# Editing an antibody against Machinavirus ParB

The target, chromosome partitioning protein ParB from Machinavirus, or possibly one domain of it: MGTYREGPESTVTHRSHDYSVDALLDIAERHSLVQIPVSRIEWILNETTLDDERVKNADTDYPIIVLHEGSLYIVLDGAHRLAKAVAEGRDTIAAKILVPANLPKPVR

The starting antibody Fv: VH: QVQLVQSGAEVRKPGASVKVSCKASGDNFRKIAISWVRQAPGQGLEWMGSIFILYKMRAYAQKFQGRVTITADESTSTAYMELSSLRSEDTAIYYCARADDLDLRIDSWGKGTLVTVSS VL: DIQMTQSPSTLSASIGDRVTITCRASEGIEDYLAWYQQKPGKAPKLLIYKASNLESGAPSRFSGSGSGTDFTLTISSLQPDDFATYYCQQYYSPRFTFGGGTKLEIK

The predicted pose of the binder on its target:
């Protein structure tokens, strides 16, 4: 599960490493936009702490960032957008899919 | 090969909680997922939830969200499933099962733990 | 969640018969489907993974086919050891779901 953090620079935690969300967004710019089934990734919301106002105001037109590692699809950015898509009963969500080789150097 | 050793049978009253353990041996515990699947008498298999150890992530079946807690202790290579607010319909055999966390194919099952909920 | 509908719920067959059990997913799951065998009083045992791959140690008379939403388990020549309940299970989503099971009985 990615960790949502507030501060001067947003980060997400994956496998005990923290990654800059800005760095992930830069990398994702070069990746194709795809539609991913919500059923494949919504499981991450079981333990993701979410702000109800941010879910309500999320813009699902902006793609989420998803890491494909083995058989798992893990949300690195866009948990509020995913939660909104789930609440709206959508079958798919726009995403940029990265693989482990795409990850930037961790910030911690 | 991989062996999953589960804790012994439990008897509980309605309203109580139960915690079942599953010790994995012969495997790299961090690189597996442990799933909990129950089977009520004469009924089918019902997935309750899973824990992905290295990822520190959990997935829960919607039916059990809020009542089930799945945890793991890496130092003892043991996963736990705790079910709260027990009712008589929770009487079942509770299995743990393992998969490689990259493959998700369940390839090993514990022998099961009978949990009986009765007045 | 992805629903798995298994049929028939009960099947009677004779030794030597060719037996077919079906499983349908409520949405496309590619080939992320497993089949399990469970004998009375025992834990389930993996037979088939990725829809068509026979698990090591499983008898060659078992085969699986299908992709997307429709899947089949076939036993080419039923043996006495095959009386059991069979379950399909999708693992396309980490929220796993099982079919309702097919109890295979001797006629």
């Amino acid at each position: 599960m990615g960790t949502y953090r507030e501060g001067p620079e947003s980060t997400v935690t994956h496998r005990s490493h923290d990654y800059s969300v800005d760095a992930l967004l830069d990398i994702a710019e070069r990746h194709s936009l795809v539609q991913i089934p919500v059923s494949r990734i919504e499981w991450i919301l079981n333990e993701t702490t979410l702000d109800d106002e941010r879910v309500k105001n999320a813009d699902t037109d902006y793609p989420i960032i998803v890491l494909h590692e083995g058989s798992l699809y893990i949300v690195l950015d866009g948990a509020h957008r995913l939660a909104k898509a789930v609440a709206e009963g959508r079958d798919t969500i726009a995403a940029k899919i990265l693989v482990p080789a795409n990850l930037p150097k961790p910030v911690r | 090969q991989v062996q999953l050793v589960q804790s012994g049978a439990e008897v509980r009253k309605p309203g109580a909680s139960v915690k079942v353990s599953c010790k994995a041996s012969g495997d790299n515990f961090r690189k597996i997922a442990i799933s909990w699947v129950r089977q009520a008498p004469g009924q089918g298999l019902e997935w309750m939830g899973s824990i992905f150890i290295l990822y520190k992530m959990r997935a829960y079946a919607q039916k059990f969200q809020g009542r089930v807690t799945i945890t793991a202790d890496e130092s003892t290579s043991t996963a736990y499933m705790e079910l709260s607010s027990l009712r008589s319909e929770d009487t079942a055999i509770y299995y743990c099962a393992r998969a490689d966390d990259l493959d998700l194919r369940i390839d090993s099952w514990g022998k099961g733990t009978l949990v009986t909920v009765s007045s | 969640d992805i629903q798995m509908t298994q049929s028939p719920s009960t099947l009677s067959a004779s030794i030597g018969d060719r037996v077919t059990i079906t499983c349908r997913a409520s949405e496309g799951i590619e080939d992320y489907l497993a089949w399990y065998q469970q004998k009375p009083g025992k834990a389930p045992k993996l037979l088939i993974y990725k829809a068509s791959n026979l698990e090591s140690g499983a008898p060659s008379r078992f085969s699986g086919s299908g992709s997307g939403t429709d899947f089949t388990l076939t036993i080419s020549s039923l043996q006495p050891d095959d009386f059991a309940t069979y379950y399909c299970q999708q693992y396309y989503s980490p929220r796993f779901t099982f079919g309702g099971g097919t109890k295979l009985e001797i006629k």

The site combined a helical stretch, Ser39 to Glu47, with neighbouring strands and loops carrying His14, Arg15 and Glu69 to Ile74. Antibody residues are marked VH or VL, numbered sequentially along each chain; unmarked residues are the target's. All structures and outcomes here were computed, and none was measured. The starting design served as the first running best.

## VH Arg58→Ser / VL Tyr92→Ile

This mutant was predicted to bind worse. VH Ser58 traded the arginine's salt bridge with Glu47 for a backbone hydrogen bond to Asn46, while VL Ile92 preserved the tyrosine's contacts with Arg40. Either edit could have been responsible.

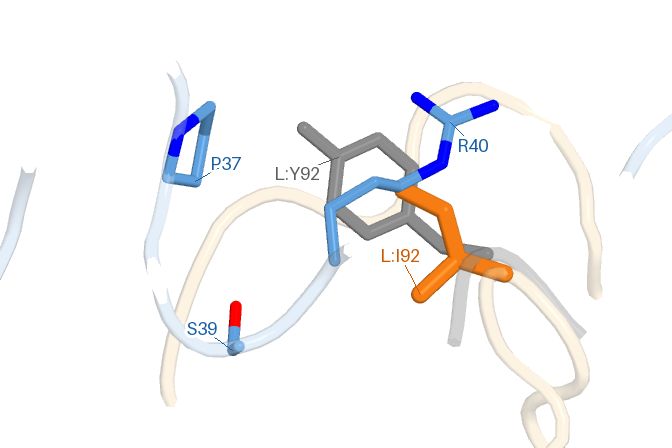
VL Tyr92→Ile beside Pro37, Ser39 and Arg40, with the old side chain gray, the new one orange and target residues blue. Only one of the repeated predictions is pictured each time, with dashes for its possible hydrogen bonds; the discussion ignores those that don't recur across predictions.

## VH Phe52→Leu / VL Tyr92→Arg

Predicted affinity fell with this pair. VH Phe52 had rested against Trp43 and Leu72, but leucine reached only Trp43. VL Arg92 lost the backbone hydrogen bond to Arg40 and brought a like charge beside it. Poorer packing and repulsion were both plausible costs.

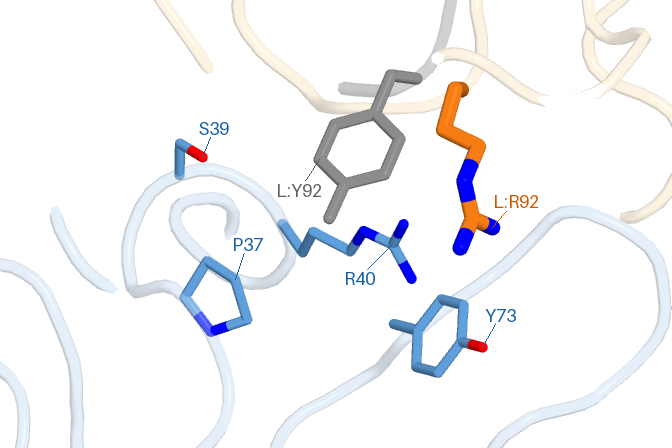
VL Tyr92→Arg near Ser39 and Arg40.

## VL Tyr32→Glu

Computed binding went up, and this mutant became the running best. The tyrosine, in CDR-L1, had only grazed Arg40 and Ser71. Glutamate formed a salt bridge with Arg40, joining VL Glu30. The gain probably came from turning a marginal contact into a complementary charge pair.

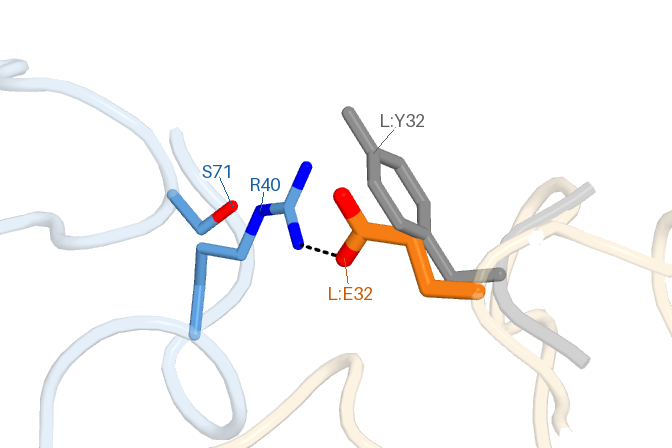
VL Tyr32→Glu with Arg40 and Ser71.

## VH Tyr55→Ser / VL Pro94→Tyr

The mutant was predicted to bind far worse, and its pose was too uncertain to interpret. VH Tyr55 had nestled among His14, Arg15, Glu69, Leu72 and Ile74, and VL Pro94 had lain against Trp43. Emptying one spot and crowding the other could each have hurt.

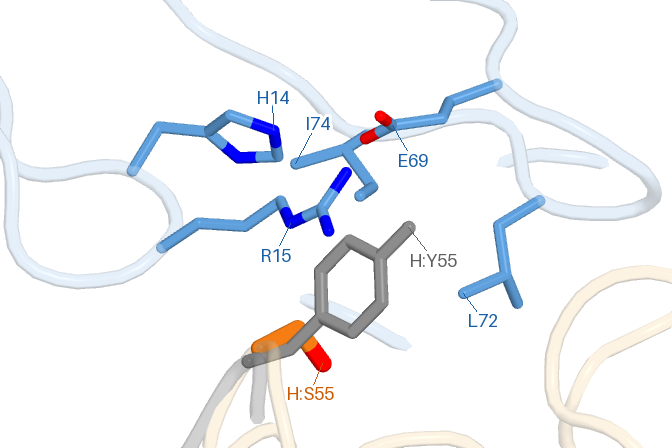
VH Tyr55→Ser, laid onto the earlier design's pose, among His14, Arg15, Glu69, Leu72 and Ile74.

## VL Pro94→Leu

This edit alone was predicted to destabilize the complex greatly. Leucine, in CDR-L3, touched Leu72 as well as Trp43, but VH Phe52 lost Trp43, and VH Tyr55 stopped packing against Arg15 and Glu69. New polar contacts to Arg15 did not compensate. Proline's compact, rigid ring may have shaped the loop so that its neighbours could fit.

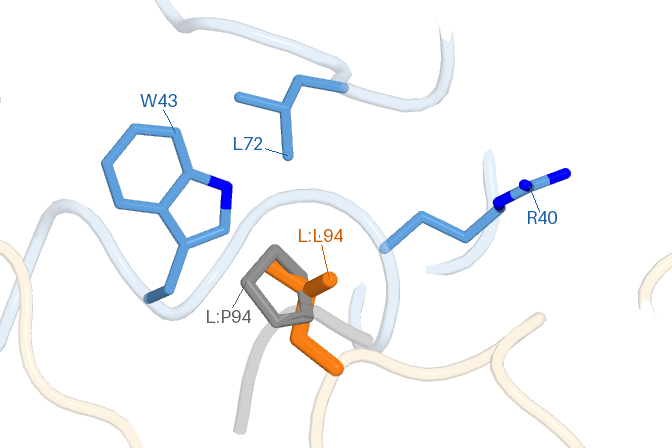
VL Pro94→Leu with Arg40, Trp43 and Leu72.

## VH Leu102→Tyr / VL Tyr92→Arg

Here computed binding went down. VH Leu102, in CDR-H3, had lain along Glu69 and Gly70; tyrosine lost that fit and the backbone-to-backbone hydrogen bond with Ser71. VL Arg92 again confronted Arg40, and the salt bridge from VL Glu30 disappeared. Either disturbance might explain the decline.

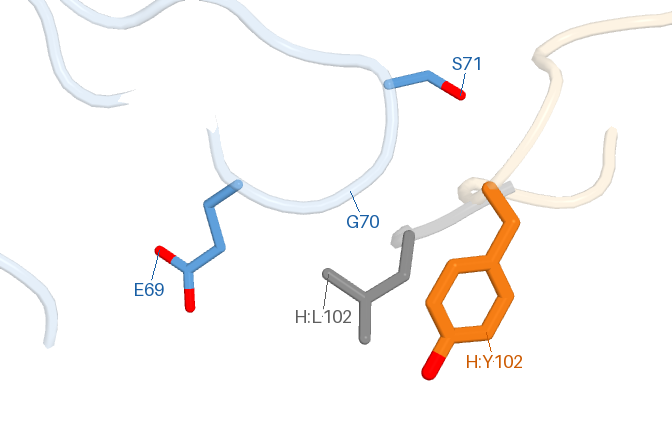
VH Leu102→Tyr beside Glu69, Gly70 and Ser71.

## VH Phe52→Ile / VL Tyr92→His

Predicted affinity fell steeply. Yet VH Ile52 still met Trp43 and Leu72, and VL His92 kept the contacts with Arg40. Nearby contacts shifted, with VH Met57 losing Ile74 and VH Tyr55 no longer lying against Glu69, but these did not clearly explain so large a drop.

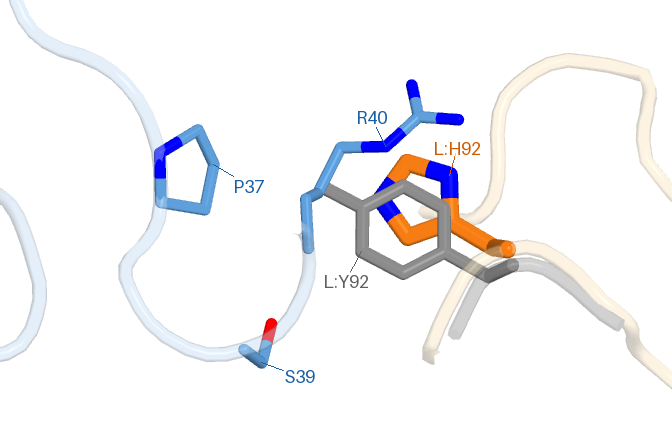
VL Tyr92→His near Pro37, Ser39 and Arg40.

## VH Leu104→Val / VL Pro94→Ile

This mutant was predicted to bind much worse, with no reliable placement on the target. VH Leu104 had covered Ser71 and Leu72, and valine offered less reach. Replacing VL Pro94 beside Trp43 had already been costly alone, making it the likelier cause, though the pair could not be separated.

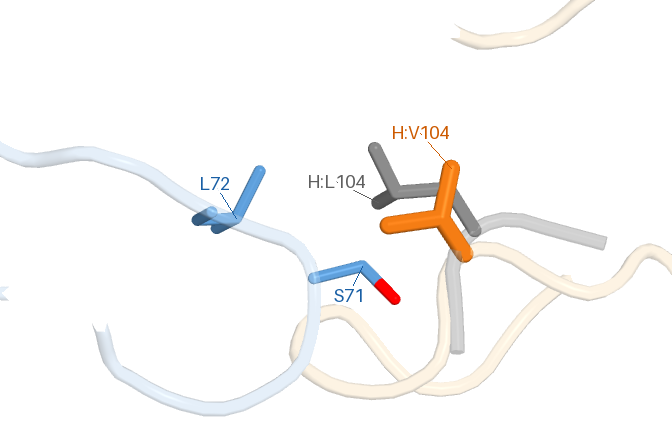
VH Leu104→Val with Ser71 and Leu72.

## VH Arg58→Lys / VL Glu32→Asp

Computed binding was essentially unchanged, so the running best stayed. VH Lys58 remained against Glu47 without the salt bridge, while VL Asp32 maintained the bridge to Arg40. This suggested that the Glu47 bridge was dispensable and that a shorter acid could serve Arg40.

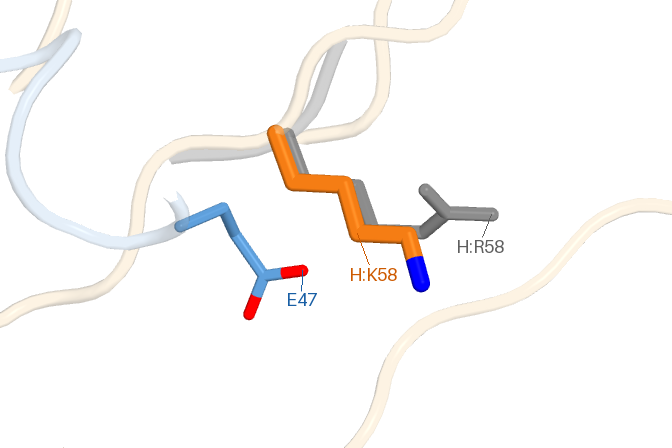
VH Arg58→Lys beside Glu47.

## VH Phe52→Leu

On its own, this CDR-H2 edit was predicted to destabilize the complex. Leucine touched both Trp43 and Leu72 this time, but VH Met57 lost Ile44, and VH Tyr60 lost its backbone hydrogen bond to Asn46. The flat aromatic ring probably fitted Trp43 better and supported the surrounding contacts.

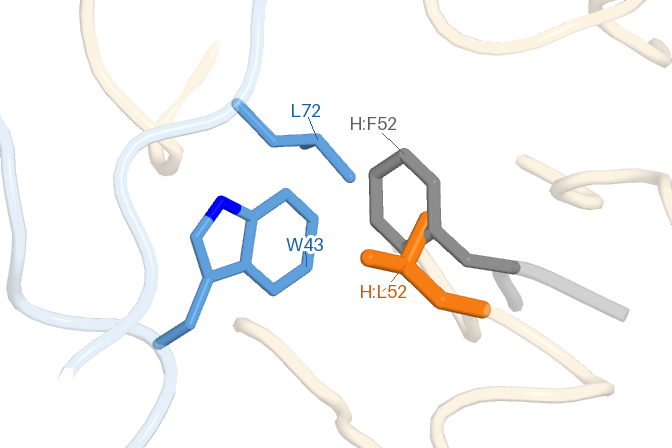
VH Phe52→Leu against Trp43 and Leu72.

## VH Leu104→Tyr

Predicted affinity held about level, and the edit was not carried forward. Tyrosine covered Ser71 and Leu72 as leucine had, and also hydrogen-bonded to their backbone. There was evidently room for a ring, but the added bonds may only have replaced bonds to water.

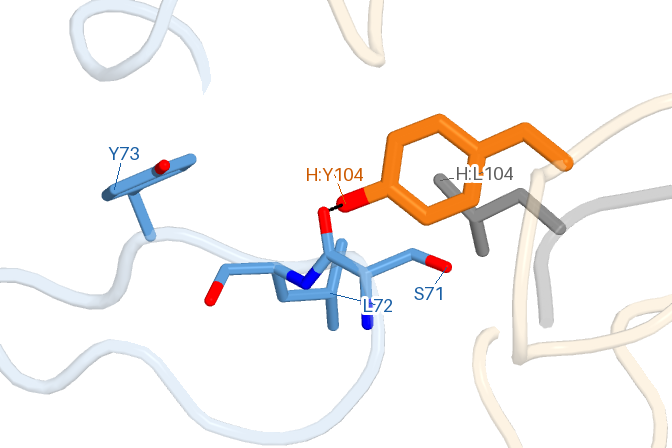
VH Leu104→Tyr with Ser71, Leu72 and Tyr73.

## VH Leu102→His / VL Pro94→Met

Computed binding went down sharply. VH His102 retained Gly70 and the hydrogen bonds to Ser71 but lost Glu69. VL Met94 reached beyond Trp43 to Leu72, as leucine had. That resemblance pointed to the missing proline, although the histidine may have contributed.

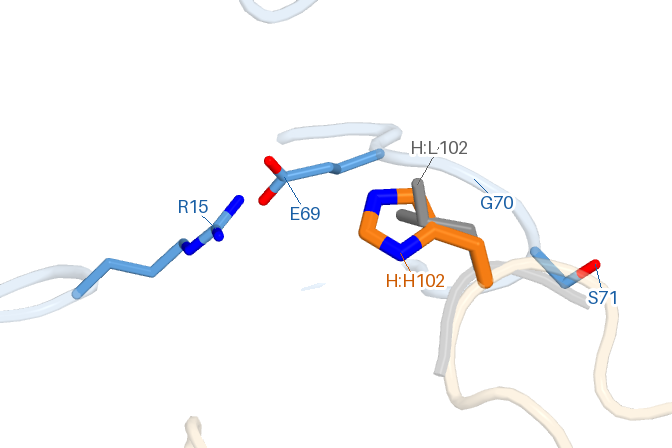
VH Leu102→His near Arg15, Glu69, Gly70 and Ser71.

## VH Asp103→Phe / VL Glu30→Asp

This mutant was predicted to bind about as well as the running best, which was kept. VH Asp103 had only brushed Ser71, and phenylalanine found no lasting partner. VL Asp30 preserved the salt bridge with Arg40, again suggesting that charge mattered more than length there.

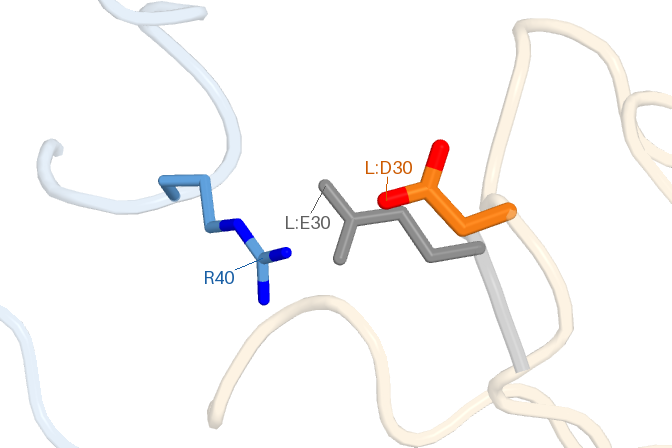
VL Glu30→Asp beside Arg40.

## VH Tyr55→Phe

Predicted affinity rose, making this the new running best. Removing the hydroxyl sacrificed a hydrogen bond to Glu69, yet the ring stayed among His14, Arg15, Glu69, Leu72 and Ile74. Burying a polar group means stripping away its water, and this hydroxyl may not have repaid that cost.

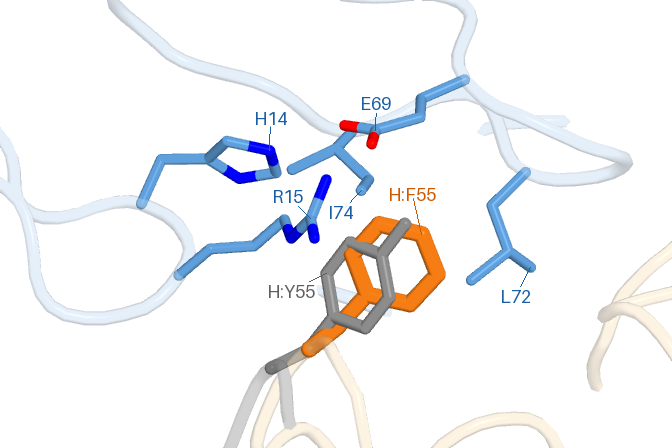
VH Tyr55→Phe among His14, Arg15, Glu69, Leu72 and Ile74.

## VH Lys56→Asp / VH Arg105→Glu

Together these edits were predicted to stabilize the complex, and both were carried forward. VH Lys56 had just skimmed Ser16, while VH Arg105 and both new acids had no persistent target contact. VH Asp103 gained a hydrogen bond to Ser71 as VH Leu102 lost one. Direct contacts did not explain the gain; a more negative binder may have suited Arg15 and Arg40 from a distance.

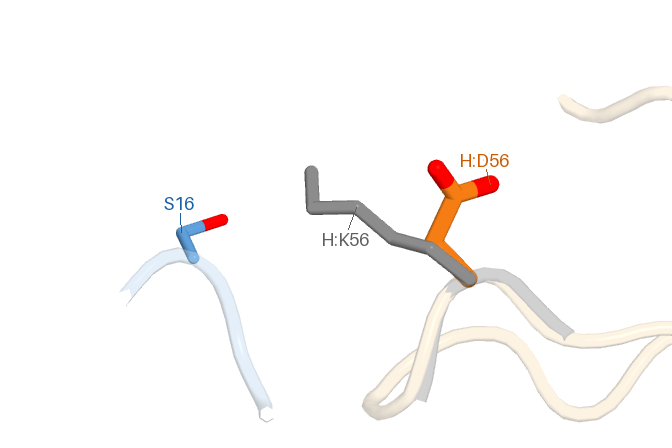
VH Lys56→Asp near Ser16.

## The overall best design

The best design carried VL Tyr32→Glu and VH Tyr55→Phe / Lys56→Asp / Arg105→Glu. It was predicted to bind far better than the start, with a confidently modelled interface.

Its sequence: VH: QVQLVQSGAEVRKPGASVKVSCKASGDNFRKIAISWVRQAPGQGLEWMGSIFILFDMRAYAQKFQGRVTITADESTSTAYMELSSLRSEDTAIYYCARADDLDLEIDSWGKGTLVTVSS VL: DIQMTQSPSTLSASIGDRVTITCRASEGIEDELAWYQQKPGKAPKLLIYKASNLESGAPSRFSGSGSGTDFTLTISSLQPDDFATYYCQQYYSPRFTFGGGTKLEIK

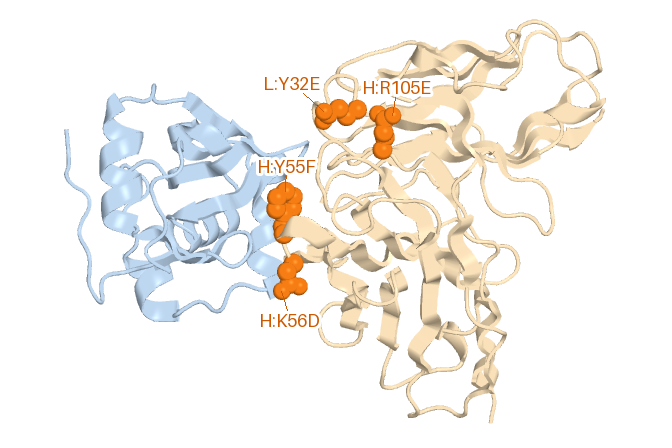
The whole final complex, with the target pale blue, the binder pale orange and side chains that differ from the start as orange spheres.

## What this target wants

The predictions favored a hydrophobic core over Trp43, Leu72 and Ile74, built from VH Phe52, VH Phe55, VH Met57 and VL Pro94. Phenylalanine outperformed leucine at VH 52 and tyrosine at VH 55. Along Gly70 to Leu72, VH Leu102 supplied a backbone hydrogen bond, and VH 104 accepted leucine or tyrosine.

Around that core, the predictions favored acids facing Arg40, with either glutamate or aspartate at VL 30 and VL 32. Replacing the bases at VH 56 and VH 105 with acids helped as a pair.

The clearest thing to avoid was replacing VL Pro94, since every mutant that did so was predicted to bind far worse. Replacing VL Tyr92, including with arginine beside Arg40, or VH Leu102 also accompanied predicted losses, though always alongside another edit. Extra contacts alone were a poor guide: the predictions favored a snug fit and complementary charge.